Researcher: The target is CcmA, a bacterial protein involved in determining cell shape: MDISKTKAVIGEGAHFSGTISNAKSIEINGTVEADLEAEKVSIGPEGEFRGAIKSDLVVISGHYHGEMHAHSVWATETAQIAGEVHYQSLQMDRGAALNCRVVHNWTEDTGNSVAEPEDEDAASDDAETGDEAS

The starting binder is a nanobody, numbered sequentially along its chain: QVQLQESGGGLVQAGGSLRLSCAASGSSVRDNDVTWYRQAPGKQREWVATMLKQGFAAYASSVEGRFTLSRDNAKNTVYLQMNSLKPEDTAVYYCNLEEKYGDYWGQGTQVTVSS

The predicted pose of the binder on its target:
């Protein structure tokens, strides 16, 4: 088992600016302006993140502004999201404020169409994204 | 001390089912996120599914619709129900519990899916 990656926490009241990469999990309860790559990102209700995120799972209960690329995104009832969210799976709780573009990361799975009303971006009008890079 | 014990792995034919258990001691599955990962020989560890402490579950696309997380807080245990198993699901499955400042792993349980 590979345990070289560990959890990081940006505590309430903390301020960080920079780049964070190759983290297993990061919990953000303070103010962060960064480019972030991690397997799991959690932005707590007190957290504020500005910048780019690349992740497998993002849980947002606080403020996010930027461009997010994640497989699974959960915007909880207190989330406030601006910018752009690229996702494969999106869960949005009642009360979440999404003032952003949402873009389904189309994978060429047959029969997988964006029919949900919450996907207002009409993302299915376009190009195949069936390249290997996603 | 926090300890996690996985169980429920084994050999199963494609299309079959297994239920994995992650029993925790020294920490609570109610209060902490519990994640299943898997690792096949020669491959990097792969995220499978997370039971968030709030009780919501998220799944990797490769298992969504076939695997289901559940939690029994009284037994301090998280379960991964694996249905419609495929040979590519063959791996050692690891349970991970994330406390605020700690990160704990079980020993792993082998799942082998034959054609």
């Amino acid at each position: 088992m590979d345990i070289s990656k560990t959890k990081a926490v940006i505590g309430e009241g903390a301020h960080f600016s920079g780049t964070i990469s190759n983290a297993k999990s990061i919990e953000i309860n303070g103010t962060v302006e960064a480019d972030l790559e991690a397997e799991k990102v959690s932005i707590g209700p007190e957290g504020e993140f500005r910048g780019a995120i690349k992740s497998d799972l993002v849980v947002i209960s606080g403020h996010y502004h930027g461009e997010m690329h994640a497989h699974s995104v959960w915007a909880t009832e207190t989330a406030q999201i601006a910018g752009e969210v690229h996702y494969q799976s999106l869960q949005m709780d009642r009360g979440a404020a999404l003032n952003c573009r949402v873009v389904h990361n189309w994978t060429e799975d047959t029969g997988n169409s964006v029919a949900e009303p919450e996907d207002e971006d009409a993302a299915s009008d376009d190009a195949e994204t069936g390249d290997e890079a996603s | 001390q926090v300890q996690l014990q996985e169980s429920g792995g084994g050999l199963v034919q494609a299309g079959g089912s297994l239920r994995l258990s992650c029993a925790a001691s020294g920490s609570s599955v109610r209060d902490n996120d519990v994640t299943w990962y898997r690792q096949a020989p020669g491959k990097q560890r792969e995220w499978v599914a997370t039971m968030l402490k709030q009780g919501f579950a998220a799944y990797a696309s490769s298992v969504e619709g076939r695997f289901t997380l559940s939690r029994d807080n009284a037994k301090n245990t998280v379960y991964l129900q694996m249905n419609s198993l495929k040979p590519e699901d063959t791996a050692v499955y690891y349970c991970n519990l994330e406390e605020k400042y700690g990160d704990y792993w079980g020993q792993g349980t082998q799942v082998t899916v034959s054609s």

Where do they meet?

Modeller: Mostly on target strands. Target K7, K24 and K40 face the binder's CDR3 and CDR1, while target L57, V59 and W74 form a hydrophobic patch under CDR2. All structures and binding effects here are predictions, not measurements, and may be mistaken. Each mutant is compared with the reference, the best design so far.

Researcher: What does A to T at position 58 do?

Modeller: It is computed to be unfavorable. This CDR2 alanine rests against target L57. The mutant cannot be placed reliably, so the cause is unclear.

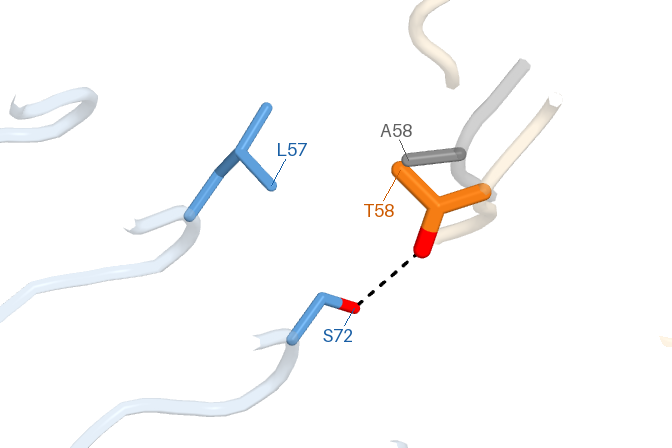
A to T at position 58 near target L57 and S72, with the old side chain gray, the new orange and target residues blue. Each close-up shows one of several predicted models, with close polar atoms joined by dashes; the discussion ignores those that don't recur across predictions.

Researcher: And K to R at position 100, in CDR3?

Modeller: It scores about level. The lysine only grazes the target, whereas arginine forms a salt bridge with target E27. That brings no clear gain, so the reference stays.

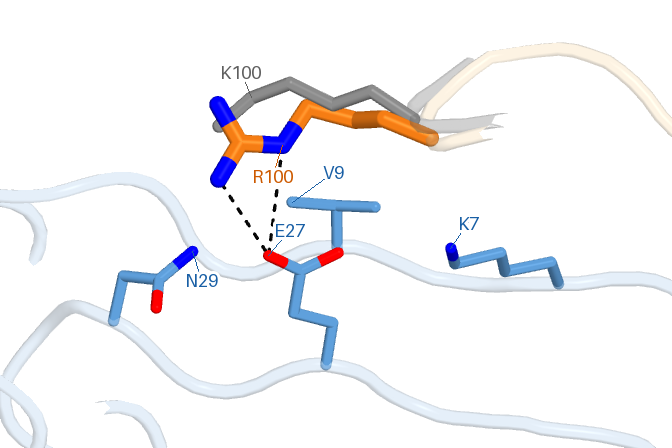
K to R at position 100, near target K7, V9, E27 and N29.

Researcher: What about F to Y at position 56 with A to T at position 58?

Modeller: The pair is predicted to bind worse. These CDR2 positions keep their contacts with target W74 and L57 respectively, and binder E98 gains a salt bridge to target K7. The contacts don't explain the loss.

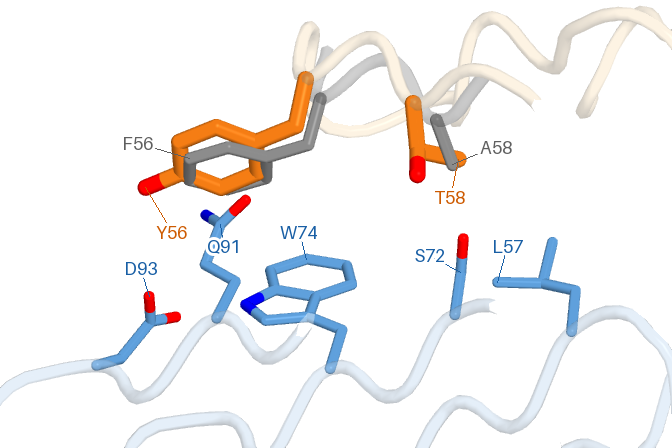
F to Y at position 56 and A to T at position 58, near target L57, S72 and W74.

Researcher: D to N at position 33 with D to T at position 103?

Modeller: A large predicted loss. In the reference, D33 in CDR1 pairs with target K40, and D103 in CDR3 with target K24. Removing both charges may cost too much, but the mutant's placement is uncertain and neither mutation is isolated.

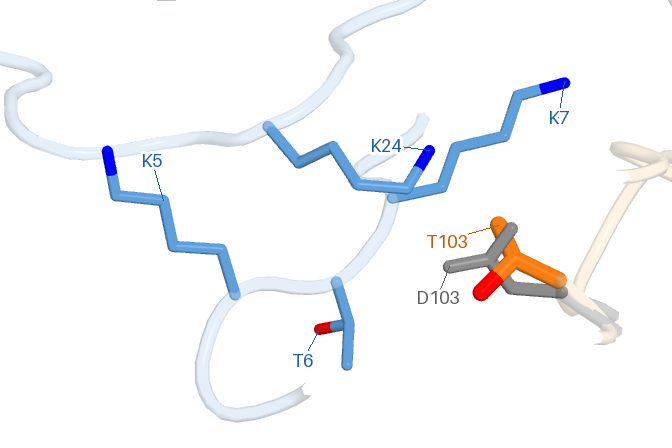
D to T at position 103, overlaid on the reference pose near target K7 and K24.

Researcher: How about N to H at position 96 and E to P at position 99, both in CDR3?

Modeller: That scores far below the reference, with no dependable binding geometry. Binder N96 had a hydrogen bond to target K24, and binder E99 a backbone one to target K7. Proline lacks an amide hydrogen and restricts the backbone, which could disturb the loop, though histidine may also contribute.

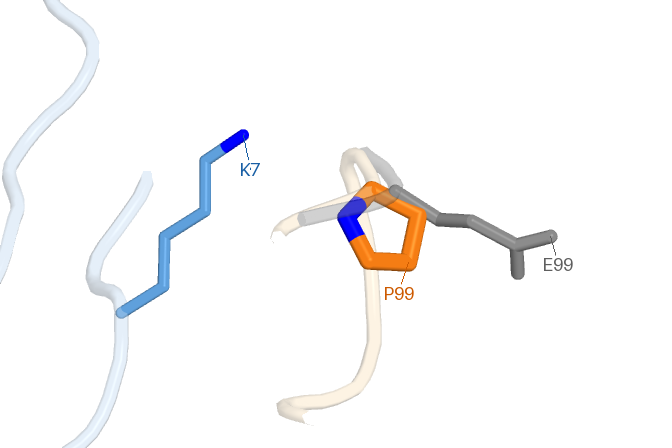
E to P at position 99, overlaid on the reference pose beside target K7.

Researcher: D to E at position 103?

Modeller: It is inferior by the score. Glutamate keeps the salt bridge to target K24 and adds a hydrogen bond to the backbone of target T6, but binder framework W105 loses contact with target M1. That trade may explain the drop.

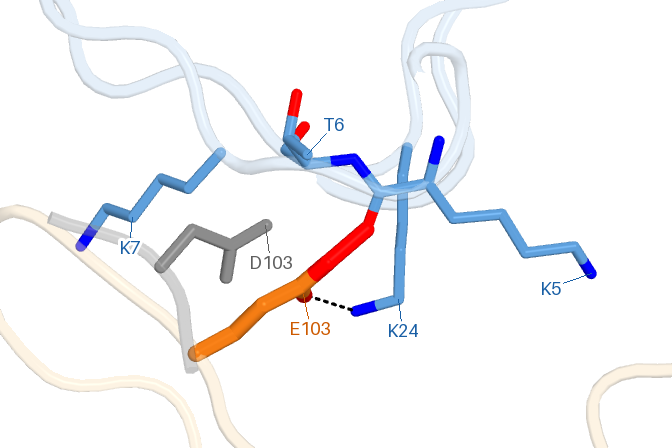
D to E at position 103, near target T6 and K24.

Researcher: T to W at position 50 with K to Y at position 100?

Modeller: This mutant is predicted to bind better and becomes the reference. Threonine 50 in CDR2 touched target L57; tryptophan also reaches target K40, while Y100 only brushes target K7. The pose shifts: binder W47 meets target H71, binder E98 pairs with target K7, binder L52 trades target V59 for L57, and binder Y101 leaves target V9. The broad indole plausibly fills space, but the mutations share the credit.

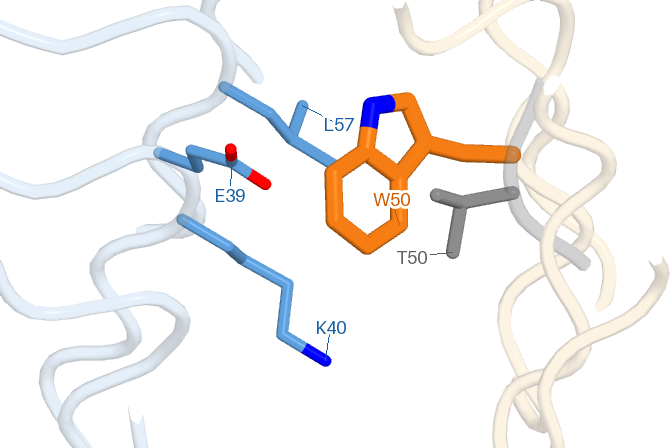
T to W at position 50, near target E39, K40 and L57.

Researcher: L to E at position 52 and A to H at position 58?

Modeller: Together they are computed to be strongly unfavorable, and no trustworthy pose emerges. Binder L52 lay against target L57 and W74, a hydrophobic setting that probably suits a carboxylate poorly. Histidine also adds bulk where alanine skimmed target S72.

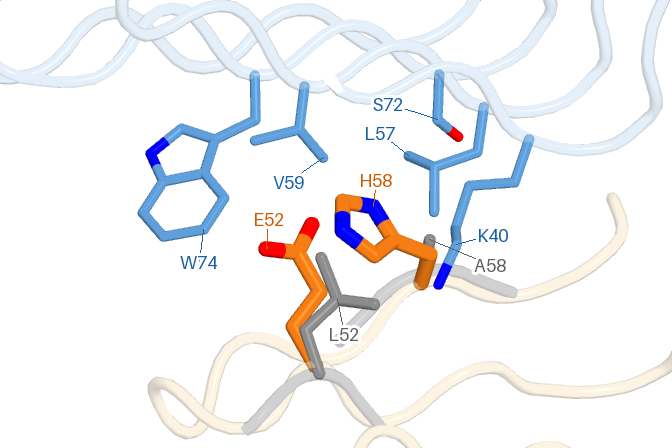
L to E at position 52 and A to H at position 58, overlaid on the reference pose near target L57, S72 and W74.

Researcher: What does A to T at position 58 do on this reference?

Modeller: It is a predicted gain, and is carried forward. Where alanine hardly reached target S72, threonine sits against it and hydrogen bonds to it. Binder Y100 also gains contact with target E27 and hydrogen bonds to target K7 and N29. The same mutation scored worse earlier, so its value seems to depend on the shifted pose.

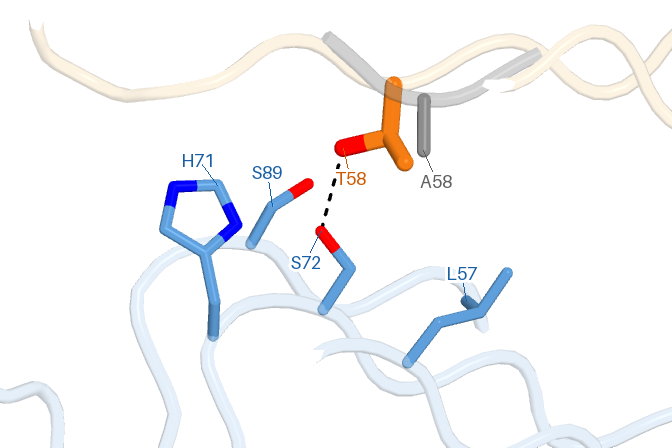
A to T at position 58, near target L57, H71 and S72.

Researcher: Y to N at position 59 with E to W at position 98?

Modeller: The mutant is far inferior by the score. Binder Y59 in CDR2 had little contact, but E98 in CDR3 formed salt bridges with target K7 and K40 and a hydrogen bond with target S25. Losing that network is the likelier cause, though the new pose is uncertain.

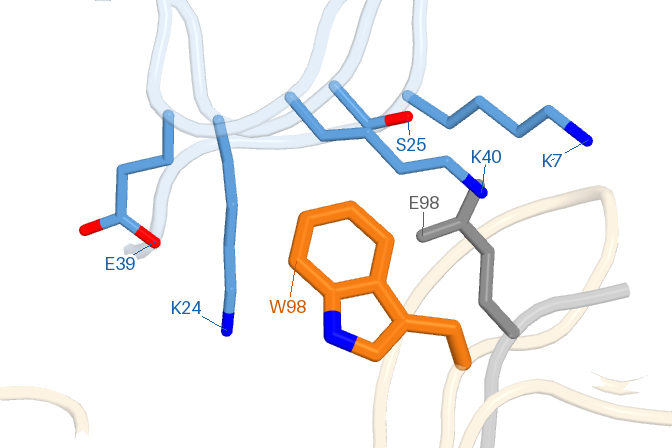
E to W at position 98, near target K7, K24, S25 and K40.

Researcher: Y to F at position 100?

Modeller: The score is essentially unchanged, and tyrosine stays. Phenylalanine keeps the contact with target V9 but loses those with target K7, E27 and N29, which suggests they add little.

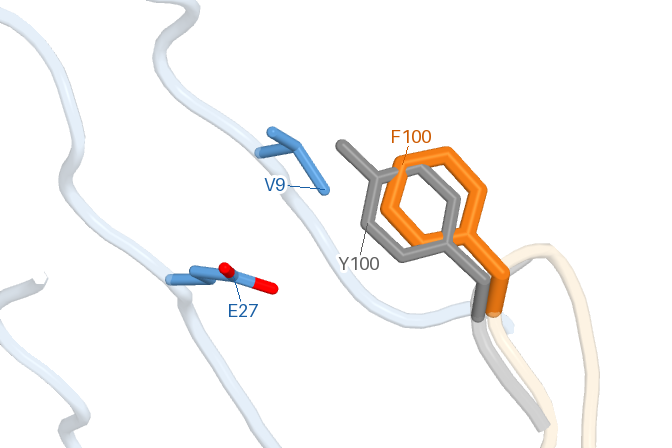
Y to F at position 100 near target V9 and E27, with the old binder overlaid on the new pose.

Researcher: W to T at position 50 with F to S at position 56?

Modeller: That is predicted to bind much worse, without a credible pose. Binder W50 covered target D56 and L57, and binder F56 lay against target W74 and Q91. Small polar side chains probably leave those surfaces uncovered.

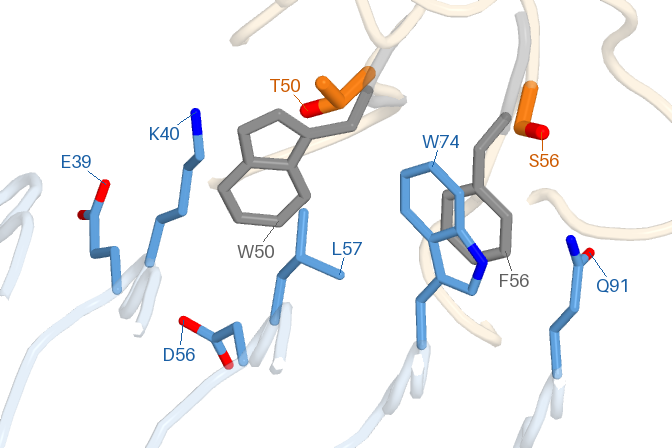
W to T at position 50 and F to S at position 56, overlaid on the reference pose near target L57, W74 and Q91.

Researcher: F to Y at position 56 with D to L at position 103?

Modeller: It scores above the reference and replaces it. Tyrosine keeps the contacts with target W74 and Q91. Leucine gives up the salt bridge to target K24 and instead nestles against target T6, K7 and K24. Lysines have long hydrocarbon stems, which may suit leucine, but neither mutation is tested alone.

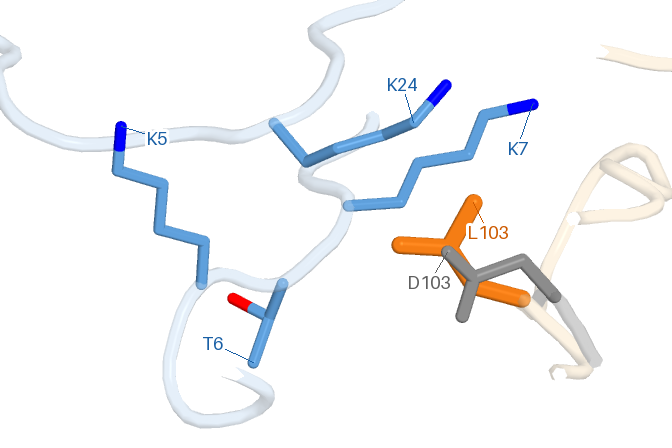
D to L at position 103, near target T6, K7 and K24.

Researcher: W to V at position 50 and L to W at position 103?

Modeller: The predicted loss is large, and the binder cannot be placed with confidence. Valine probably cannot span target E39, K40 and L57 as W50 did, and tryptophan may crowd the space leucine filled beside target T6, K7 and K24.

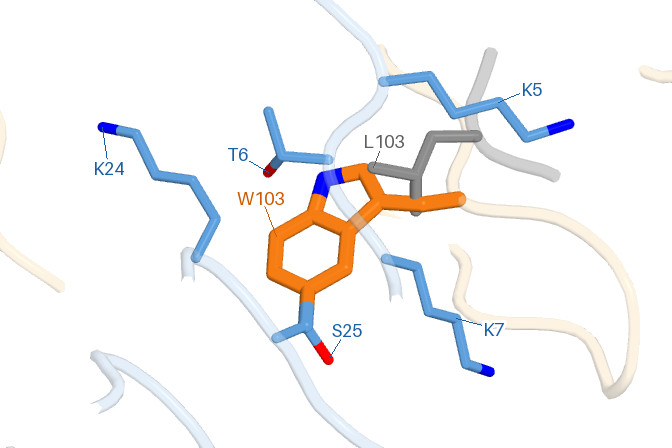
L to W at position 103, near target T6, K7 and K24.

Researcher: T to I at position 58 with L to Q at position 103?

Modeller: This scores well below the reference. The binder adopts a different pose: isoleucine loses the hydrogen bond to target S72 while touching target L57, V59, S72, V73 and W74, and glutamine only skims target D2 and K5. The extra contact at 58 apparently fails to make up for what is lost.

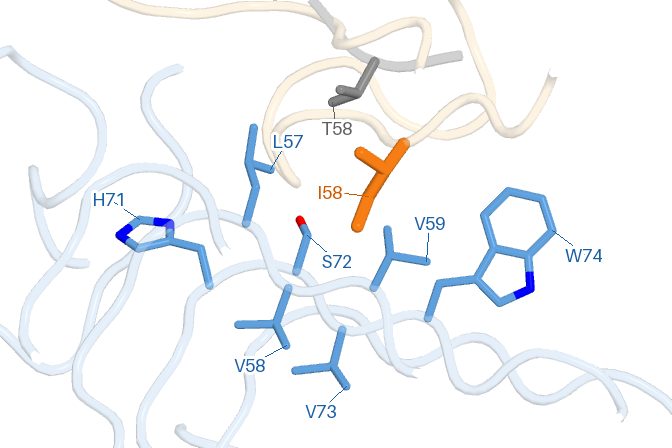
T to I at position 58, near target L57, V59, S72 and W74.

Researcher: Q to R at position 54 and E to R at position 98?

Modeller: They are computed to be highly unfavorable, with no reliable pose. Q54 in CDR2 leaned on target W74, and binder E98 paired with target K7, K24 and K40. Arginine among those lysines would likely be repelled.

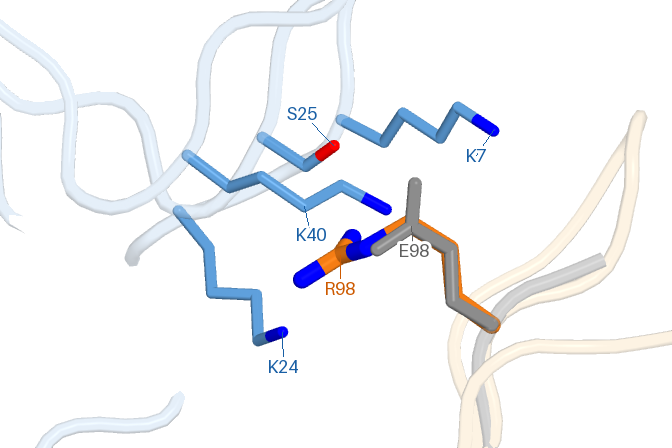
E to R at position 98, overlaid on the reference pose near target K7, K24 and K40.

Researcher: T to E at position 35 with W to D at position 50?

Modeller: The pair is predicted to bind far worse, and its placement is doubtful. T35 in CDR1 only grazed target K24. Aspartate at 50 removes the ring over target K40 and L57 and may put negative charge near target E39 and D56.

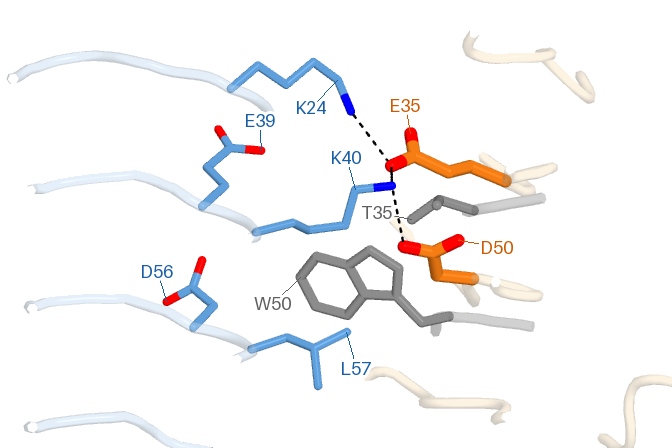
T to E at position 35 and W to D at position 50, near target K24, E39, D56 and L57.

Researcher: Which design is best overall?

Modeller: The one carrying W50, Y56, T58, Y100 and L103. It scores far above the start, with a confidently predicted interface: QVQLQESGGGLVQAGGSLRLSCAASGSSVRDNDVTWYRQAPGKQREWVAWMLKQGYATYASSVEGRFTLSRDNAKNTVYLQMNSLKPEDTAVYYCNLEEYYGLYWGQGTQVTVSS

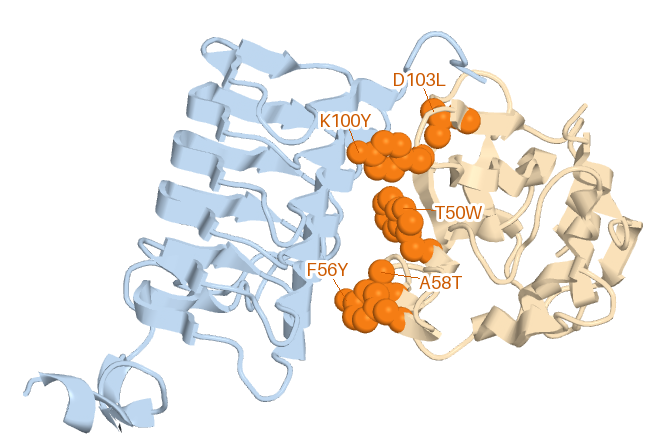
The final complex, with the target pale blue, the binder pale orange and side chains that differ from the start as orange spheres.

Researcher: So what does this target want from a binder?

Modeller: The predictions favor acidic residues facing its lysines: binder E98 among target K7, K24 and K40, and binder D33 beside target K40. They favor hydrophobic and aromatic cover over target L57 and W74, from binder W50, L52 and Y56. In that pose, threonine at binder position 58 suits target S72, leucine at 103 fits the lysine stems, and tyrosine or phenylalanine serves at 100.

They disfavor positive charge or bulk at binder position 98, shrinking W50, acids at 50 or 52, proline at 99, and replacing L103 with tryptophan or glutamine. Those warnings come from paired mutations, so blame for any one position remains an inference.